Client: What is the target?

Consultant: It is the autoproteolytic subunit of translesion error-prone DNA polymerase V from a Marinimicrobia bacterium, possibly just one domain. Every structure and change in binding here is a computed prediction, unconfirmed by measurement.

Client: The target sequence is MQLKSPKPYLPKIMAGFPSPAEDFTELSISLDQALVKNPPATFMAYAEGESMIDIGIHHGDIVIVDRSLTPCNGDIIVAVLEGGFLIKQFSKTKTHIRLIPHNSKYPIIYIKEDSDFQVWGVVVHSIRSYR

The starting binder, a 78-residue minibinder, is SKKERRRRILQMLQVHLQNLQAFFEKAKAAGDKEMIAEVKELLVENMEFFEKQFGGASDDPEEKELEKEMKELLEKLQ

This is the structural model for those sequences.
Amino acid sequence: MQLKSPKPYLPKIMAGFPSPAEDFTELSISLDQALVKNPPATFMAYAEGESMIDIGIHHGDIVIVDRSLTPCNGDIIVAVLEGGFLIKQFSKTKTHIRLIPHNSKYPIIYIKEDSDFQVWGVVVHSIRSYR
Amino acid sequence: SKKERRRRILQMLQVHLQNLQAFFEKAKAAGDKEMIAEVKELLVENMEFFEKQFGGASDDPEEKELEKEMKELLEKLQ
């Protein structure tokens, strides 16, 4: 069995004004091949809460998390803070780490040296079901 | 609650361990040394995560069982 396959071709469909649809000939799809770069490091979970709605992550969405990635500034991460999981934008400067919500109703969290904080992984996709 | 939070962390590690076990078996059968090395690296990270969150010794049977399972897989990866 191949553990890595080429990314499948996906046609483009206009969300705004109608345009000619591309032909596609794929008879089946593999979501792993389309979305997952590192399968053994990849984790799926349901998002809870509303702190990230301004980037399109809503309560009940699926997030795809790659645990092999080291977080960079601007990444969306899953982390444990004070024993609880959260999803936030990661921001690190020379002097501190901030966890930034994408919802103005929620505060920025400043991580102190003695905080019980640990990154679980980097969010690489979210999947929203409309049904 | 504190117990609910610990249970969720434990569940996340358990799910990932199950996936790592499956990838190890596939990689071993295929002779895929690169995948075996990657599974080992991820397992070590999970064991470190476990140690930080639970402190090793615990009287919780589920935490003890997870620790045992991770050590057993690590031995197979040696």
């Amino acid at each position: 069995m191949q553990l890595k396959s080429p990314k499948p071709y996906l046609p483009k469909i206009m969300a705004g004004f109608p345009s000619p649809a591309e032909d596609f000939t794929e008879l089946s799809i593999s979501l792993d091949q389309a979305l997952v770069k590192n399968p053994p490091a990849t984790f799926m979970a349901y998002a809870e809460g509303e702190s990230m709605i301004d980037i399109g992550i809503h309560h009940g969405d699926i997030v795809i998390v790659d645990r092999s990635l080291t977080p960079c500034n601007g990444d969306i991460i899953v982390a444990v803070l004070e024993g609880g999981f959260l999803i936030k934008q990661f921001s690190k400067t020379k002097t501190h780490i901030r966890l930034i919500p994408h919802n103005s109703k929620y505060p920025i969290i400043y991580i102190k040296e003695d905080s019980d904080f640990q990154v679980w992984g980097v969010v690489v996709h979210s999947i929203r079901s409309y049904r | 609650s504190k117990k609910e939070r610990r249970r969720r962390i434990l569940q996340m590690l358990q799910v990932h361990l199950q996936n790592l076990q499956a990838f190890f078996e596939k990689a071993k059968a295929a002779g895929d040394k690169e995948m075996i090395a990657e599974v080992k690296e991820l397992l070590v990270e999970n064991m470190e995560f476990f140690e930080k969150q639970f402190g090793g010794a615990s009287d919780d049977p589920e935490e003890k069982e997870l620790e045992k399972e991770m050590k057993e897989l690590l031995e197979k990866l040696q």

Where does it sit?

Consultant: Its first two helices cover a hydrophobic patch of target strand residues F43, V80, F85 and W120, and a helical turn at P39, P40 and A41. The target's N38, R67 and Q118 offer polar partners.

Client: Take R5→L/L13→F/Q53→Y. Binder R5 hydrogen-bonds to the target's E82 backbone and lies against G83 and G84, L13 touches W120, and Q53 hydrogen-bonds to Q118. Is this variant a stronger binder?

Consultant: No, it's predicted to be far weaker, with no reliable placement on the target. Leucine cannot make arginine's hydrogen bond, and the new rings may crowd the interface, but their effects can't be separated. The start remains the running best.

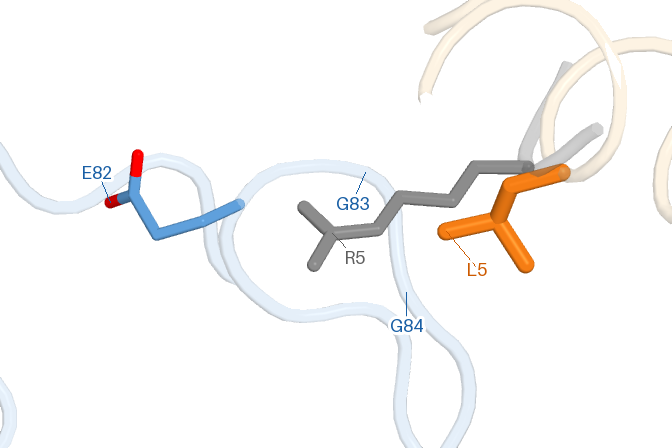
R5→L near target E82, G83 and G84, with old side chains gray, new ones orange and target residues blue. Throughout, dashed lines are the polar contacts of just the one model drawn; the discussion ignores those that don't recur across predictions.

Client: In helix 2, E45 grazes target R67, N46 hydrogen-bonds to it, and K52 bonds to the F117 backbone while touching Q118. After E45→V/N46→I/K52→Q, how well does this binder bind?

Consultant: Probably far less well than before, and the prediction settles on no clear arrangement. Branched hydrophobic groups may suit charged R67 poorly, and glutamine may not reach F117. The substitutions are dropped.

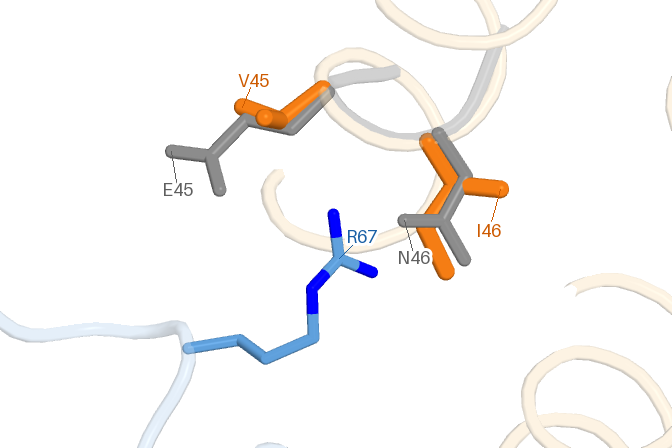
E45→V/N46→I beside target R67, overlaid on the earlier design's pose.

Client: Binder E38 hydrogen-bonds to target N38. Is the E38→S variant going to bind the target worse?

Consultant: No, about equally, by prediction. Serine only brushes the target's N38 and P40, so that bond seems to contribute little. The start stays.

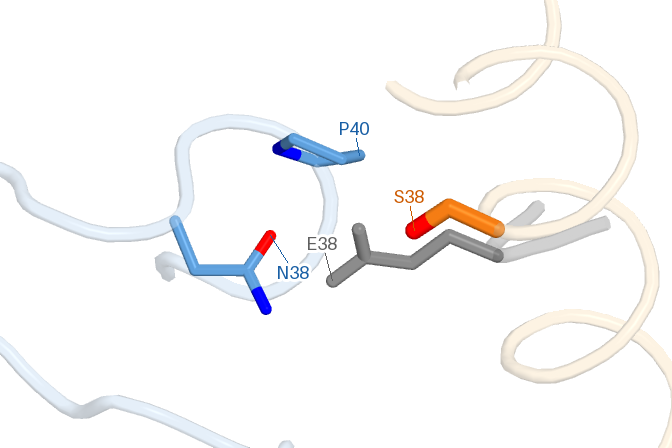
E38→S with target N38 and P40.

Client: Binder L43, in helix 2, has no consistent contact with the target. Is the L43→V variant a stronger binder?

Consultant: Yes, it's predicted to be stronger, and becomes the running best. Valine makes no regular contact either, so the interface doesn't explain the gain. Perhaps the binder's own helices fit together better.

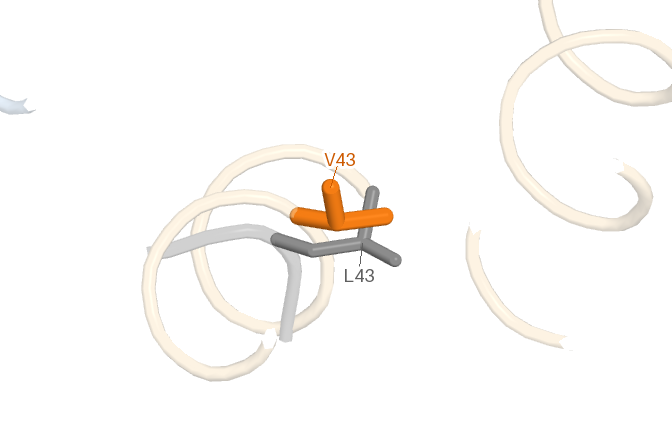
L43→V, with no target residue close enough to show.

Client: Binder V15 rests on target F43, L42 on P40 and A41, and F49 on V80, Q118 and W120. After V15→W/L42→I/F49→L, how well does it bind?

Consultant: Probably much less well, with no dependable docking predicted. All three stay hydrophobic but change size or branching, so shape may matter as well as greasiness. The running best keeps only L43→V.

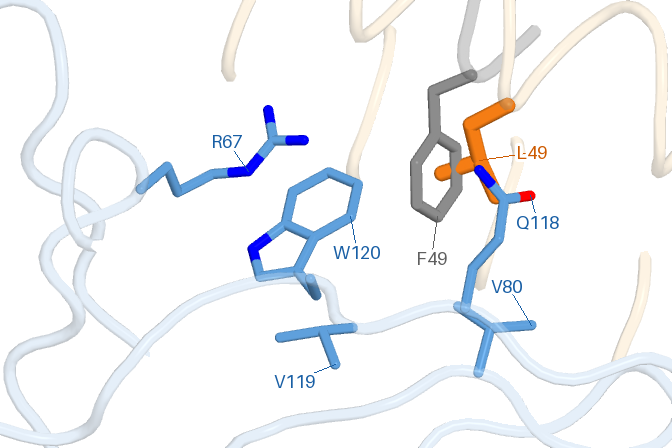
F49→L with target R67, V80, Q118, V119 and W120.

Client: In the running best, E38 bonds to target N38 and also touches P40. Is the E38→L variant going to bind worse?

Consultant: No, it's expected to bind about equally. Leucine keeps the P40 contact without the hydrogen bond, again suggesting a tolerant position. It isn't adopted.

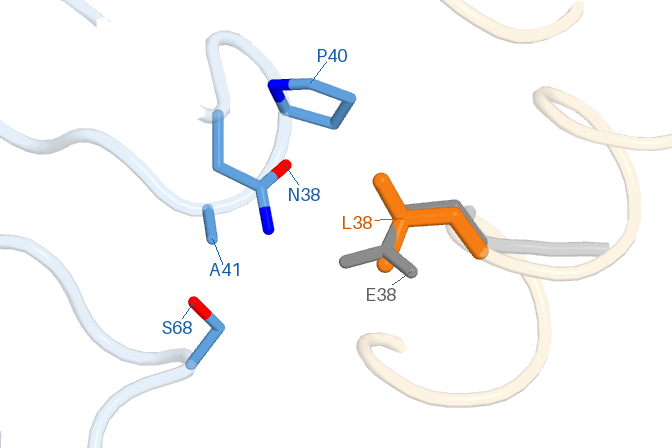
E38→L with target N38, P40, A41 and S68.

Client: Binder N46 and Q53 hydrogen-bond to target R67 and Q118, and F49 covers V80, Q118 and W120 between them. Is N46→D/F49→S/Q53→D a stronger binder?

Consultant: No, it's computed to be much weaker, and its position is uncertain. Serine would leave hydrophobic surface uncovered, and aspartate 53 might repel target D116, though neither is tested alone. The running best stands.

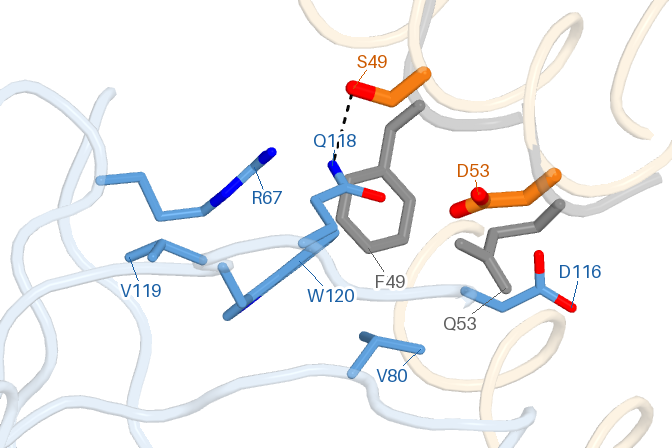
F49→S/Q53→D with target R67, V80, D116, Q118, V119 and W120.

Client: Binder loop residue D32 skims target L3, M35 sits against P40, and F49 lies on the hydrophobic patch. After D32→W/M35→R/F49→H, how well does it bind?

Consultant: Probably far less well, and no convincing complex is predicted. Arginine and histidine bring polar groups to largely nonpolar contacts, a plausible cost, but the tryptophan could also contribute. None is kept.

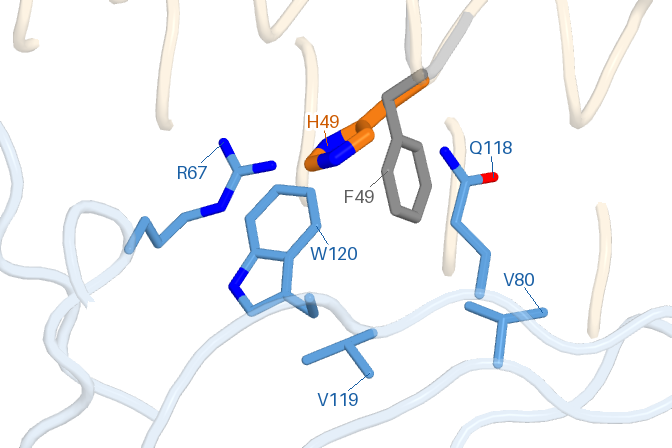
F49→H overlaid on the earlier design's pose, with target R67, V80, Q118, V119 and W120.

Client: Binder E45 only just reaches target R67. Is the E45→D variant going to bind worse?

Consultant: No, about equally in the prediction. The shorter acid loses that faint contact, which apparently matters little. The running best is unchanged.

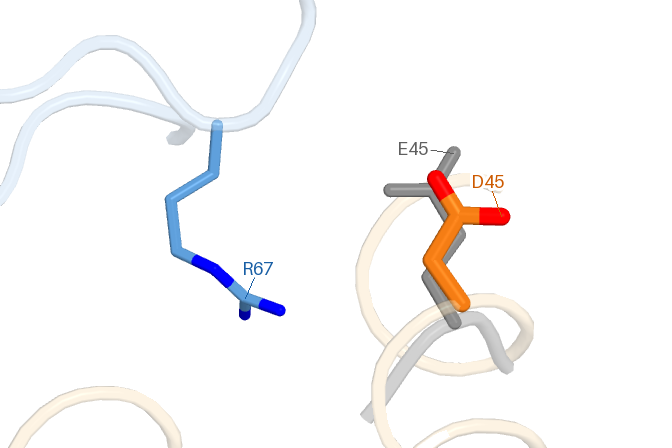
E45→D near target R67.

Client: Binder M12 nestles among target F43, F85 and W120, V15 touches F43, and E45 grazes R67. Is M12→Y/V15→A/E45→Y a stronger binder?

Consultant: No, it's predicted to be weaker, so it's set aside. Y12 meets the same rings, and Y45 leans on R67 and bonds to the V119 backbone, but A15 loses F43. Binder R5 trades E82 and G83 for V80 and a D116 salt bridge, I9 leaves G83, and R8 gains F85. Perhaps the rigid tyrosine at 12 displaces helix 1, or the lost valine contact outweighs the additions.

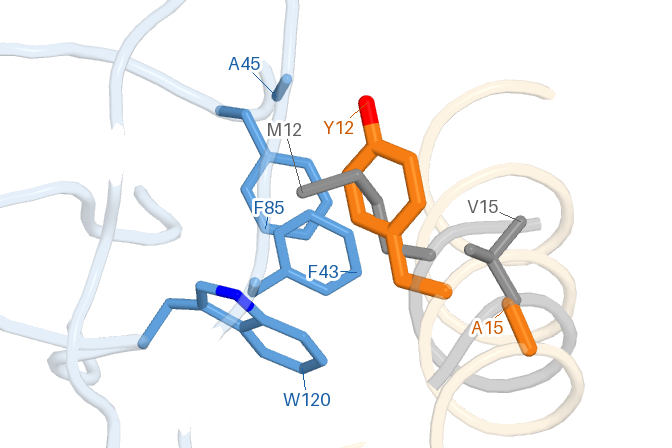
M12→Y/V15→A with target F43, A45, F85 and W120.

Client: Binder R5 holds the target's E82–G84 stretch, E38 meets N38 and P40, and V39 hardly reaches P40. After R5→K/E38→N/V39→I, how well does it bind?

Consultant: Probably better than before, and this prediction makes it the running best. Lysine preserves arginine's contacts, asparagine keeps the bond to target N38 but leaves P40, and isoleucine now presses on P40. Its extra carbon may help cover the proline, though no substitution can claim the gain alone.

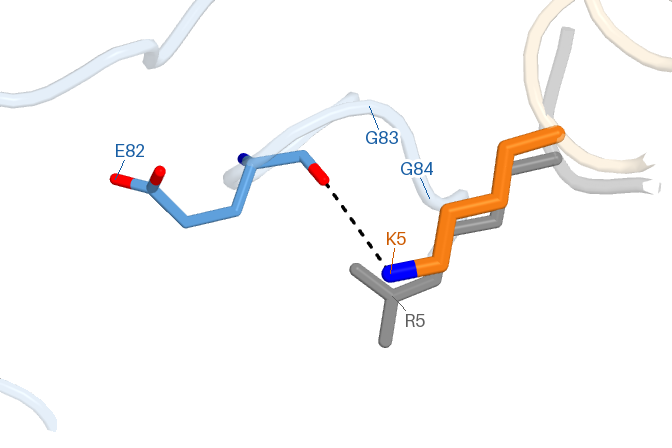
R5→K with target E82, G83 and G84.

Client: Now K5 holds that stretch, I39 touches target P40, and Q53 bonds to Q118. Is K5→R/I39→V/Q53→R going to bind worse?

Consultant: No, about equally, as modelled. R5 matches lysine's contacts, and V39 still reaches P40. R53 keeps the Q118 bond, forms a salt bridge with D116 and touches V80, which binder F49 loses. Gains and losses may cancel, or each may be minor. The running best stays.

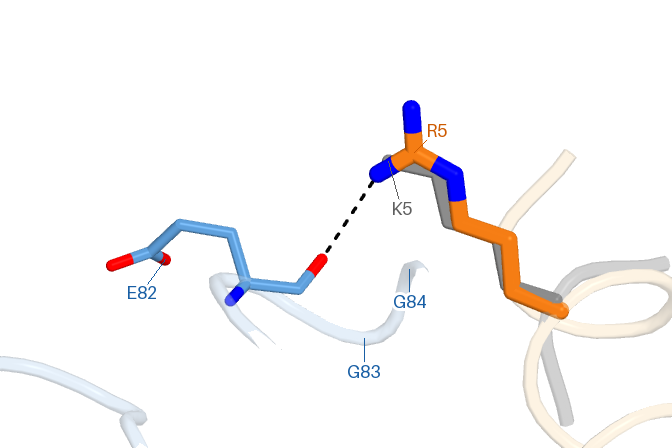
K5→R with target E82, G83 and G84.

Client: In helix 1, L20 lies on target P40 and F23 on both P39 and P40, while helix 2's E45 skims R67. Is L20→Y/F23→I/E45→Q a stronger binder?

Consultant: No, it's predicted to be far weaker, without a trustworthy binding position. Tyrosine may crowd P40, and isoleucine lacks a flat face for the prolines. These are guesses, and the variant is dropped.

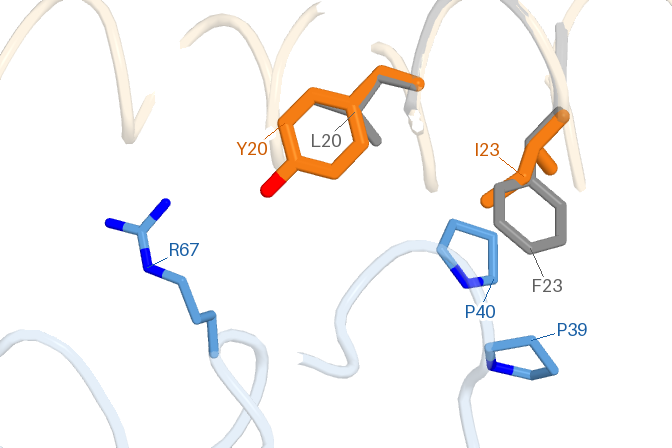
F23→I/L20→Y overlaid on the earlier design's pose, with target P39, P40 and R67.

Client: Binder F23 spans both target prolines. After F23→L alone, how well does it bind?

Consultant: Probably less well than before. In the model, leucine touches P40 but not P39, and binder I39 loses P40 too. Aromatic faces stack well against proline rings, which may be what leucine lacks. F23 stays in the running best.

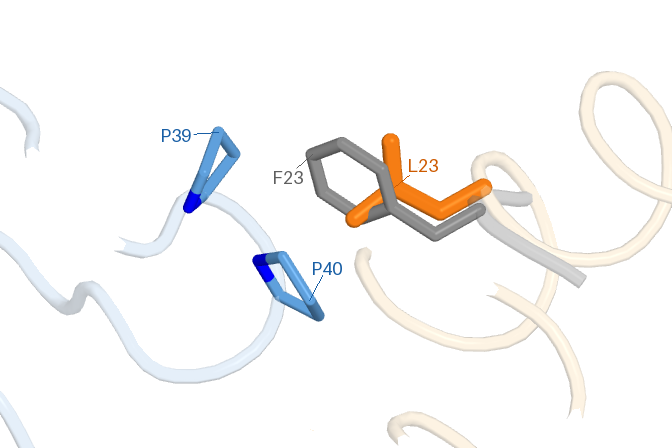
F23→L with target P39 and P40.

Client: Binder E34, in helix 2, has no lasting contact with the target. Is the E34→A variant going to bind worse?

Consultant: No, it's expected to bind about equally. Alanine makes no stable contact either, so the charge seems unimportant here. It isn't carried forward.

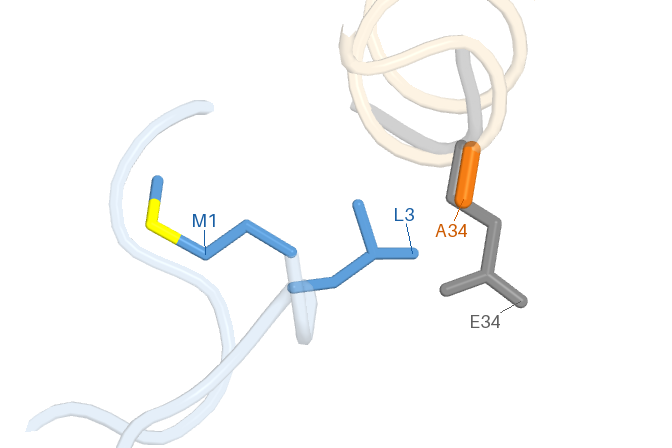
E34→A with target M1 and L3.

Client: Binder F23 covers the prolines, N46 hydrogen-bonds to target R67, and K52 meets the F117 backbone and Q118. Is F23→H/N46→A/K52→R a stronger binder?

Consultant: Yes, stronger by prediction, and it becomes the running best. Histidine keeps a flat ring on both prolines, arginine preserves lysine's contacts, and alanine scarcely touches R67. Binder N19 now hydrogen-bonds to the P39 and P40 backbones, while H16 gives up its P40 bond and gains contact with W120. The smaller side chains may let helix 1 settle differently, but the credit can't be divided.

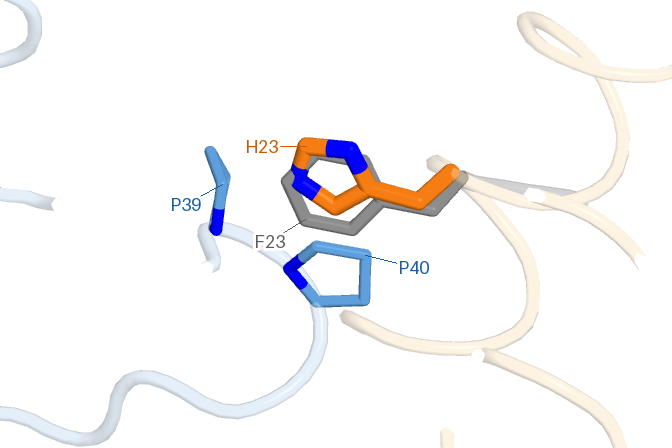
F23→H with target P39 and P40.

Client: Which design is best overall?

Consultant: That last variant, carrying R5→K/F23→H/E38→N/V39→I/L43→V/N46→A/K52→R. It is predicted to bind far better than the start, with a confidently modelled interface.

Its sequence is SKKEKRRRILQMLQVHLQNLQAHFEKAKAAGDKEMIANIKELVVEAMEFFERQFGGASDDPEEKELEKEMKELLEKLQ

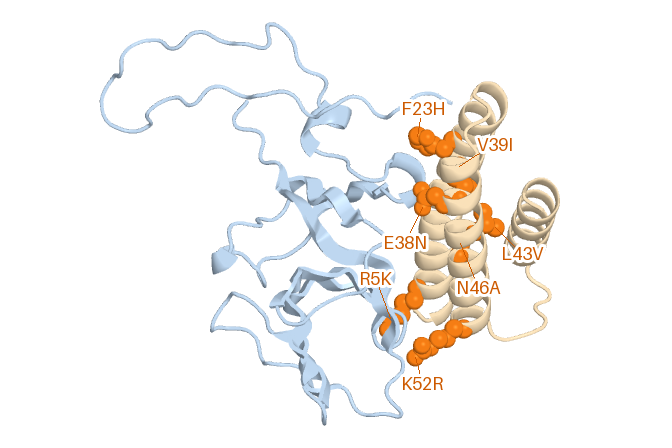
The final complex, with the target pale blue, the binder pale orange and side chains that differ from the start as orange spheres.

Client: So what does this target want from a binder?

Consultant: The predictions favor hydrophobic side chains at binder positions 9, 12, 13, 15 and 49, covering target F43, V80, F85 and W120. They favor enclosing P40 with binder L20, M35, I39 and L42, plus a flat ring at 23, phenylalanine or histidine, that also reaches P39.

Around these, lysine or arginine at 5 and 52 can hydrogen-bond to the target's E82 and F117 backbones. Binder H16 bonds to R67, N19 to the proline backbones, and Q53 to Q118. Position 38 looks tolerant, the acid at 34 and the hydrogen bond from 46 look dispensable, and valine is favored over leucine at 43, away from the interface.

The clearest thing to avoid is trading the ring at 23 for leucine. Replacing F49, adding bulk at 12, 13, 15 or 20, and putting branched hydrophobic groups beside target R67 also look risky, though those warnings come only from combined substitutions.